A lysine on a helix of the BglII control element, from the Bacillus subtilis group, sits amid the site approached by this 115-residue nanobody. Every structure and outcome here is computed, and none has been checked by experiment.

Target: MDIRERFGKTVSSIRRKQNLSQEKLAEISKLDRTYIGGVERGERNLSLLNIERLSNALQMEISEVFRLMEGDTHNED

Starting nanobody, the initial running best: QVQLQESGGGLVQPGGSLRLSCAASGSTSRIIAYGWYRQPPGKQREWVATIFSNGRTMYADSVKGRFAISRDNAKNTVYLQMNDLKPEDTAVYYCNADTGSTESWGQGTQVTVSS

Here is the predicted structure of the unmutated complex.
């Protein structure tokens, strides 16, 4: 699976598990809702700045988002 | 596929406590987050709490300070400790697991808070 798809699915999961709409996430992150939709579908190759904006809006450190994306099975057992 | 089974519901008086359990089985290694949701009588399902695989927790405002979500990785089980229960907490409580690609739901457990 392409990293854009993996990241997008991870962002989507984190957003939904905080009960946030794409529109609300766009508002908090100051990004367009259409851009958020594209990110979550794996259609966007994000800049480092936009990764940080999204991570902050999701109330997570950048490292936490990527750890969730890559899976923490070894640590959670 | 992840299968989820809730337990621990029941009838309790206002101010009381219950602990809900959610046992997960199947392909659990890719779970990003577990969540608890509830459906009050005649209302839509609403979010209650989330625990991410990295241990971070988040809560709906209506339950913050009264409910605690936790996870036992060895047992693949997620808990919802519910304290200071109120009549408005009456609902069917559902466990949810999310891998990013798929979302799984349990069948629910009834919690009734009544004198």
């Amino acid at each position: 699976m392409d990293i854009r798809e993996r990241f997008g699915k991870t962002v989507s999961s984190i957003r939904r598990k905080q009960n946030l709409s794409q529109e609300k996430l766009a508002e908090i992150s100051k990004l367009d809702r259409t851009y958020i939709g594209g990110v979550e579908r794996g259609e966007r190759n994000l800049s480092l700045l936009n990764i940080e904006r999204l991570s902050n809006a999701l109330q997570m450190e950048i490292s936490e988002v990527f750890r969730l994306m890559e899976g923490d099975t070894h640590n959670e057992d | 596929q992840v299968q989820l089974q809730e337990s621990g519901g029941g009838l309790v008086q206002p101010g009381g406590s219950l602990r809900l359990s959610c046992a997960a089985s199947g392909s659990t290694s890719r779970i990003i987050a577990y969540g608890w949701y509830r459906q009050p009588p005649g209302k839509q399902r609403e979010w209650v709490a989330t625990i991410f695989s990295n241990g971070r927790t988040m809560y709906a405002d209506s339950v913050k300070g009264r409910f605690a979500i936790s996870r036992d990785n060895a047992k693949n089980t997620v808990y919802l400790q519910m304290n200071d229960l109120k009549p408005e907490d009456t609902a069917v409580y559902y466990c949810n697991a999310d891998t990013g690609s798929t979302e799984s739901w349990g069948q629910g457990t009834q919690v009734t808070v009544s004198s």

Numbering is sequential along each chain, not by an antibody scheme. Mutated residues belong to the binder, and their contact partners to the target.

## Variant 1

Problem: In CDR1, Ser29 has no steady contact. In CDR3, Asp98 hydrogen-bonds to Ser13 and forms salt bridges with Arg16 and Lys17, the helix lysine. Would S29E with D98N disrupt binding?

Solution: Yes, severe disruption is predicted, with no reliable pose. Removing a negative charge beside basic residues is a plausible cause, though S29E may contribute.

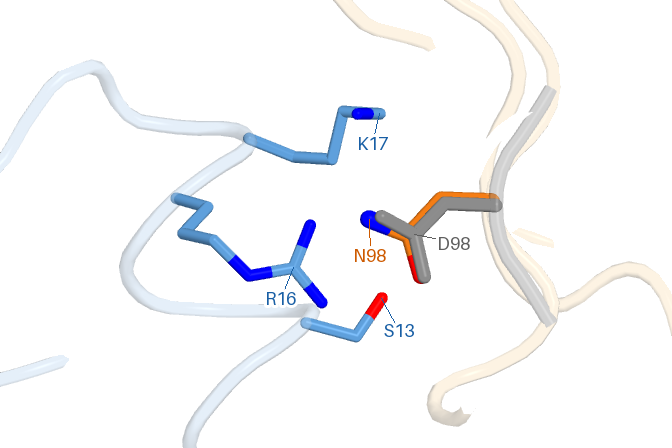
D98N laid onto the earlier pose near Ser13, Arg16 and Lys17, with the old side chain gray, the new orange and target residues blue. These views use one predicted model apiece and draw its polar contacts as dashes; a bond that most other predictions lack is treated as absent in the text.

## Variant 2

Problem: In CDR2, Asn54 hydrogen-bonds to Glu64 and packs against Leu68, while Arg56 forms a salt bridge with Glu64. In CDR3, Ser101 hydrogen-bonds to Lys9. What happens with N54T, R56E and S101T?

Solution: Predicted binding falls steeply, and the nanobody cannot be placed confidently. Glu56 might repel Glu64, but no mutation is isolated.

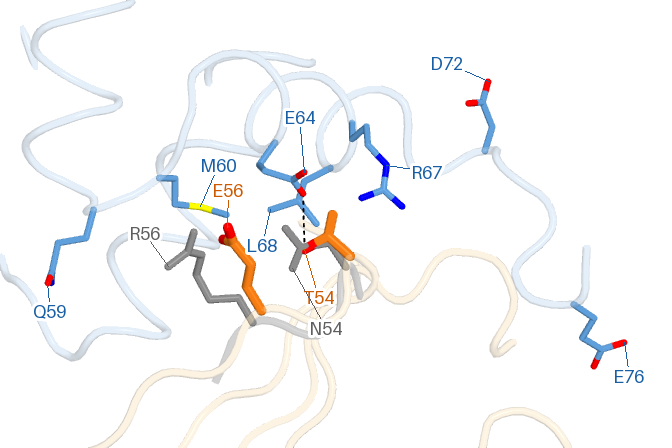
N54T and R56E with target Met60, Glu64 and Leu68.

## Variant 3

Problem: Phe52 in CDR2 lies against Ile14, Lys17, Met60 and Leu68. Would you expect F52L to destabilise the complex?

Solution: Yes, the model destabilises it greatly and finds no convincing pose. Leucine is also hydrophobic, but probably covers this patch less well than a broad, flat ring.

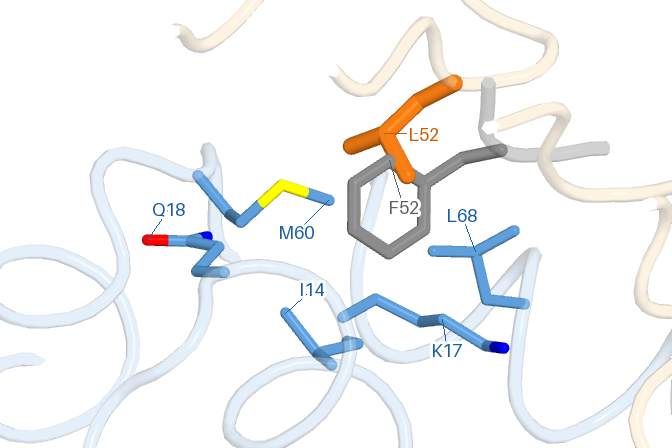
F52L with target Ile14, Lys17, Met60 and Leu68.

## Variant 4

Problem: Ser29 has no lasting partner, Ser53 in CDR2 grazes Leu68, and Arg56 pairs with Glu64. Would S29D, S53F and R56Y disrupt binding?

Solution: Yes, a large loss is predicted, and the pose is uncertain. Tyrosine cannot keep the salt bridge, and Phe53 may crowd the interface; their effects cannot be separated from that of S29D.

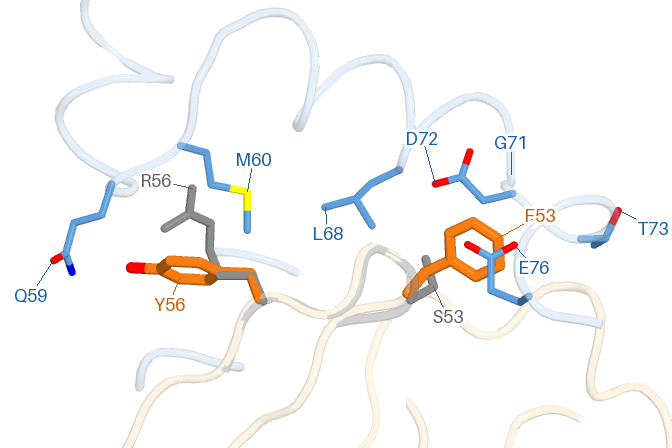
R56Y and S53F laid onto the earlier pose near target Met60 and Leu68.

## Variant 5

Problem: Ile32 in CDR1 rests on Thr10, Ser13 and Leu68, Ser53 brushes Leu68, and Ser101 bonds to Lys9. How does binding respond to I32F, S53L and S101G?

Solution: It is predicted to drop sharply, with no dependable arrangement. Larger side chains may compete for room around Leu68, or glycine may loosen CDR3.

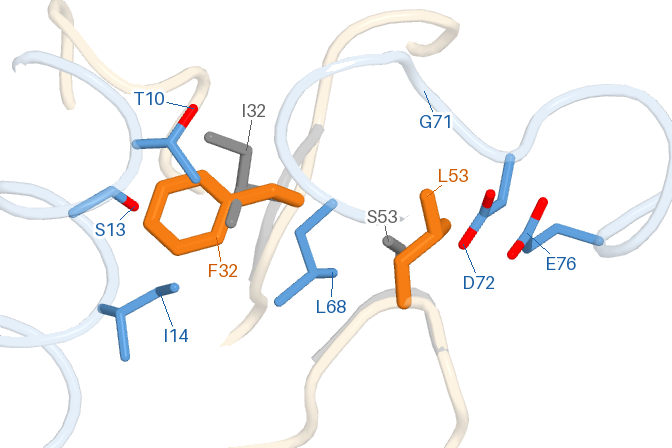
I32F and S53L laid onto the earlier pose near target Thr10, Ser13 and Leu68.

## Variant 6

Problem: Met58 in CDR2 packs against Gln18. Is M58F likely to destabilise the complex?

Solution: No, it is predicted to stabilise it greatly, and becomes the running best. Phe58 keeps Gln18 and reaches Gln59. Binder Phe52 gains packing with Gln18 and Arg56 with Glu64, although Ser101 loses its bond to Lys9. A rigid ring probably offers the glutamines more surface than flexible methionine does.

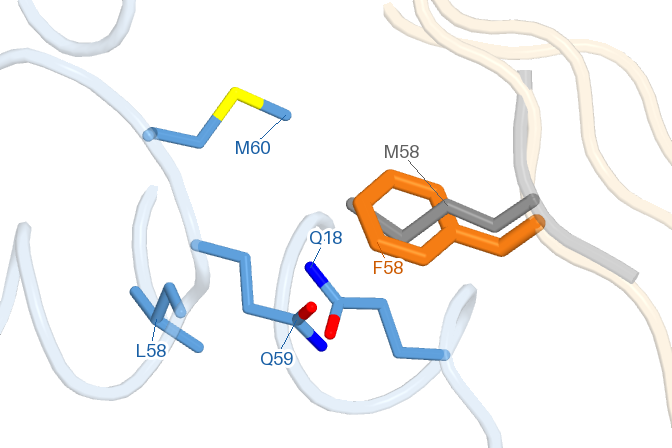
M58F with target Gln18, Leu58, Gln59 and Met60.

## Variant 7

Problem: Ser29 lacks a steady contact, and Gly100 in CDR3 only skims Lys9, Ser13 and Arg16. Would S29A with G100R disrupt binding?

Solution: No, predicted binding improves, and both join the running best. Ala29 just brushes Asn75, while Arg100 packs against Lys9 and Thr10 and hydrogen-bonds to the Met69 backbone. Binder Ile32 loses packing with Leu68, and Phe52 with Gln18. Arginine's reach is the likelier source of the gain, though it is not tested alone.

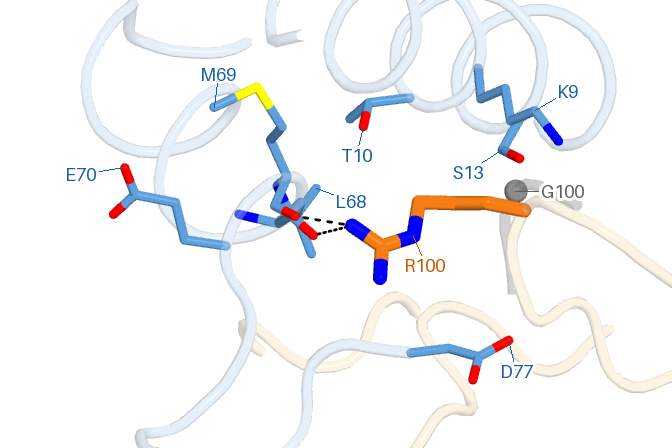
G100R with target Lys9, Thr10 and Met69.

## Variant 8

Problem: Thr50 in CDR2 packs against Lys17 and hydrogen-bonds to its backbone. What does T50Y do to binding?

Solution: Predicted binding decreases drastically, and no trustworthy pose emerges. Tyrosine's hydroxyl sits much farther from the main chain, so the ring probably cannot fit while preserving this close bond.

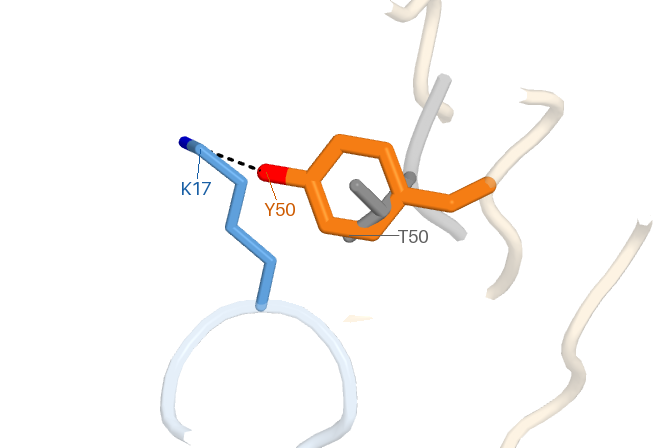
T50Y with target Lys17.

## Variant 9

Problem: Ala29 grazes Asn75, Phe52 covers the hydrophobic patch, and Asn96 in CDR3 hydrogen-bonds to Lys17. Would you expect A29D, F52V and N96R to destabilise the complex?

Solution: Yes, strong destabilisation is predicted, leaving the placement unresolved. Valine may underfill the patch and Arg96 may repel Lys17, but neither can be singled out.

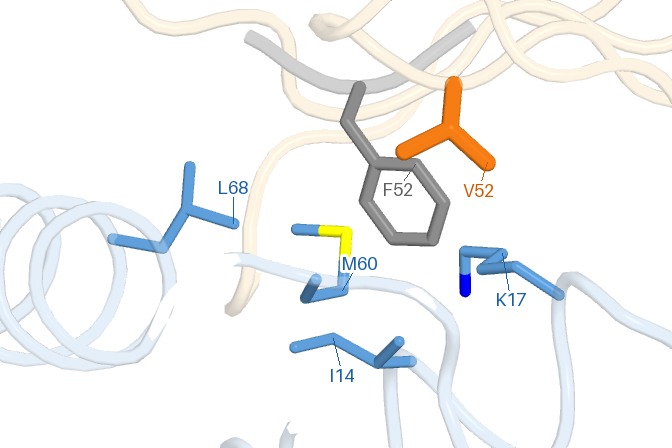
F52V with target Ile14, Lys17, Met60 and Leu68.

## Variant 10

Problem: Ile32 now lightly touches Ser13 and Leu68, and Phe52 still meets Ile14, Lys17, Met60 and Leu68. Would I32V with F52Q disrupt binding?

Solution: Yes, the predicted disruption is large, with no credible pose. A polar amide seems poorly suited to this hydrophobic surface, although trimming Ile32 could also matter.

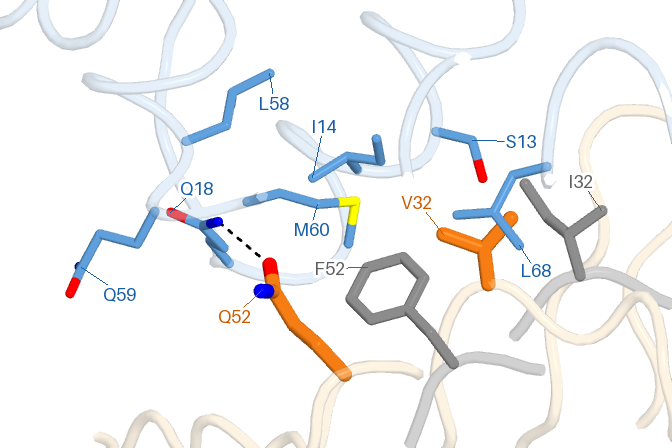
F52Q and I32V with target Ser13, Ile14, Met60 and Leu68.

## Variant 11

Problem: Phe52 occupies the same patch, and Asn96 bonds to Lys17. Suppose F52Y and N96S are introduced: what happens?

Solution: Predicted binding decreases greatly. Yet Tyr52 keeps the packing, adds Gln18 and hydrogen-bonds to the Ile14 backbone, while Ser96 still bonds to Lys17. The losses lie elsewhere: binder Tyr37 and Asn54 lose hydrogen bonds to Lys17 and Glu64 respectively, and Glu103 loses its salt bridge with Arg16. A shifted fit may therefore outweigh the local gains, though either mutation could cause it.

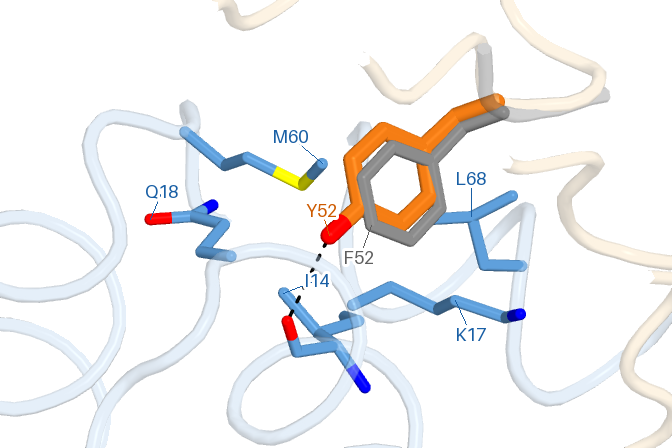
F52Y with target Ile14, Lys17, Gln18, Met60 and Leu68.

## Variant 12

Problem: Phe52 spans Ile14, Lys17, Met60 and Leu68, while Arg100 contacts Lys9, Thr10 and the Met69 backbone. Would F52L with R100K destabilise the complex?

Solution: Yes, the modelled complex is less stable. Leu52 retains only Met60. Lys100 packs against Thr10, hydrogen-bonds to the Leu68 and Met69 backbones, and forms a salt bridge with Asp72. Given Variant 3, leucine's poor coverage is the likelier cost.

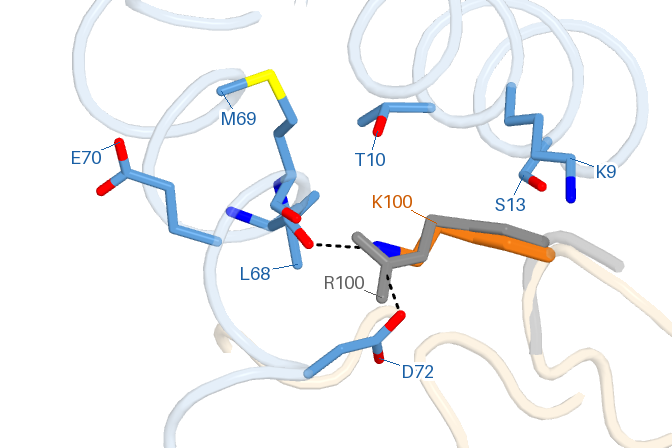
R100K with target Thr10, Leu68, Met69 and Asp72.

## Variant 13

Problem: Thr50 holds the Lys17 backbone, Asn54 contacts Glu64 and Leu68, and Ser101 now only grazes Lys9. Would T50F, N54R and S101R disrupt binding?

Solution: Yes, predicted binding suffers badly, and no pose is well supported. T50F echoes the bulky substitution of Variant 8, but the arginines may share responsibility.

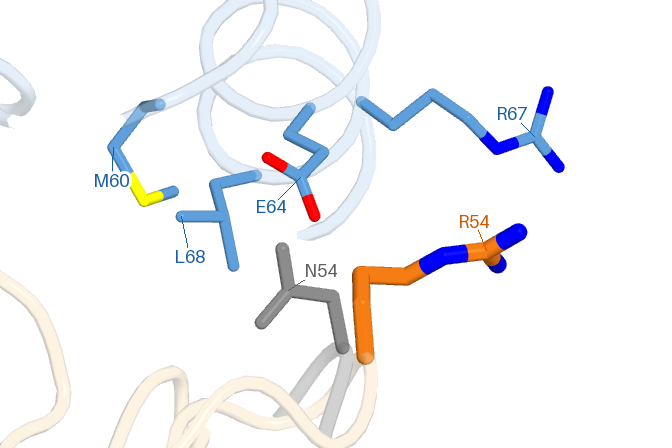
N54R with target Met60, Glu64, Arg67 and Leu68.

## Variant 14

Problem: Ser53 brushes Leu68, Thr99 in CDR3 has no steady partner, and Arg100 reaches Lys9, Thr10 and Met69. What follows from S53V, T99D and R100K?

Solution: Predicted binding increases, and all three enter the running best. Val53 still only brushes Leu68, and Asp99 finds no steady partner. Lys100 again meets Thr10, the Leu68 and Met69 backbones, and Asp72. Its positive charge plausibly suits the exposed carbonyls at the helix end and the nearby acid, but its contribution is not isolated.

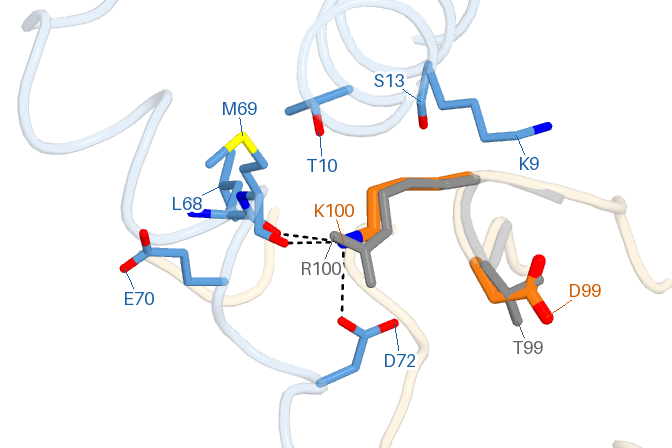
R100K and T99D with target Thr10, Leu68, Met69 and Asp72.

## Variant 15

Problem: Phe58 rests on Gln18 and Gln59, Ser101 skims Lys9, and Glu103 in CDR3 pairs with Arg16. Would you expect F58L, S101T and E103K to destabilise the complex?

Solution: Yes, it is predicted to be far less stable, with no settled pose. Both losing the ring and placing a positive charge near Arg16 could contribute.

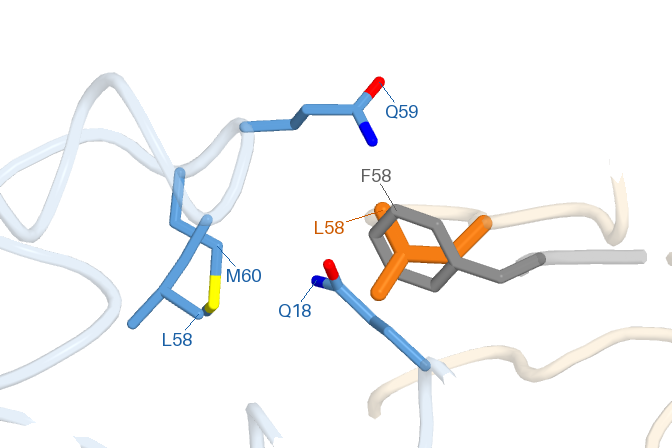
F58L with target Gln18, Leu58, Gln59 and Met60.

## Variant 16

Problem: Ile32 makes only glancing contact with Ser13 and Leu68. Would I32Y disrupt binding?

Solution: Yes, predicted binding weakens. Tyr32 packs against Ser13 and Lys17 and hydrogen-bonds to the Ser13 backbone. Binder Phe52 gains packing with Gln18, and Asp98 a salt bridge with Lys17. However, Asp98 loses its bond to Ser13, and Arg30 its packing and salt bridge with Asp72. The larger ring may displace more than it adds.

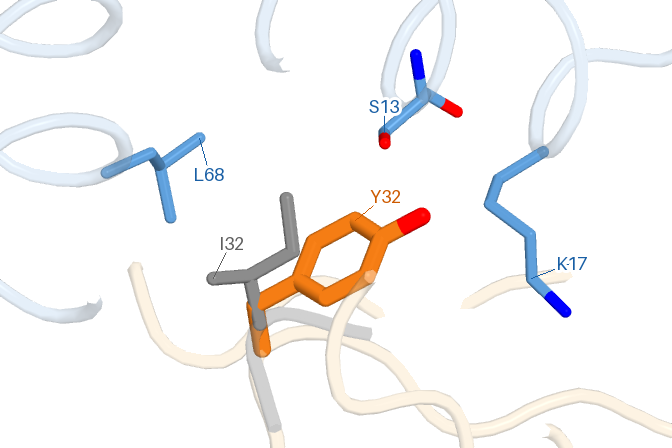
I32Y with target Ser13, Lys17 and Leu68.

## Variant 17

Problem: Ala29 grazes Asp72 and Asn75, Arg56 packs against Met60 and pairs with Glu64, and Phe58 lies on Gln18 and Gln59. What happens with A29R, R56D and F58Y?

Solution: Predicted binding falls sharply. Arg29 reaches Asp77, Tyr58 adds Met60 and a hydrogen bond to the Gln59 backbone, and binder Phe52 regains packing with Leu68. But Asp56 barely reaches Met60 or Glu64, and binder Arg30 loses its salt bridge with Asp72. The lost charge pairs may dominate; tyrosine's own effect remains unknown.

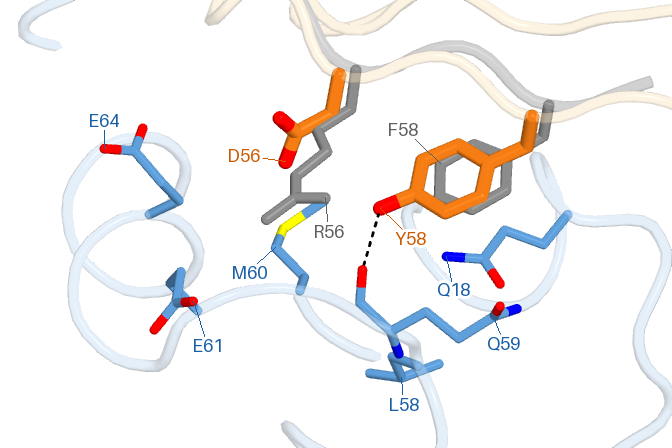
F58Y and R56D with target Gln18, Gln59, Met60 and Glu64.

## What the target wants

The overall best is Variant 14, carrying S29A, S53V, M58F, T99D and G100K relative to the start. Its modelled interface is confident, and its predicted binding is far better than the starting nanobody's.

Final nanobody: QVQLQESGGGLVQPGGSLRLSCAASGSTARIIAYGWYRQPPGKQREWVATIFVNGRTFYADSVKGRFAISRDNAKNTVYLQMNDLKPEDTAVYYCNADDKSTESWGQGTQVTVSS

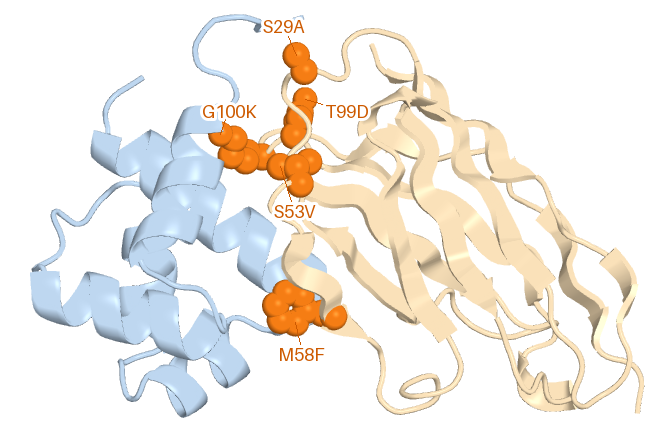
The final complex, with the target pale blue, the binder pale orange and side chains differing from the start as orange spheres.

The predictions favor surrounding target Lys17 with binder Ala33, Tyr37, Thr50, Asn96 and Asp98, keeping position 50 small and able to hydrogen-bond. They favor phenylalanine at 52 over Ile14 and Met60, and at 58 against Gln18 and Gln59, with framework Trp47 also packing against Gln18 and Asn19.

They also favor matched charges, though this evidence comes from contacts and combined mutations: binder Asp98 and Glu103 facing Arg16, Arg56 facing Glu64, and Arg30 facing Asp72 and Glu76. Position 100 appears to suit a long basic side chain reaching the Met69 backbone, with lysine also engaging Asp72.

The models argue against rings at 32 or 50, replacing Phe52, and removing or reversing paired charges. A new contact may be worth little if it dislodges existing ones.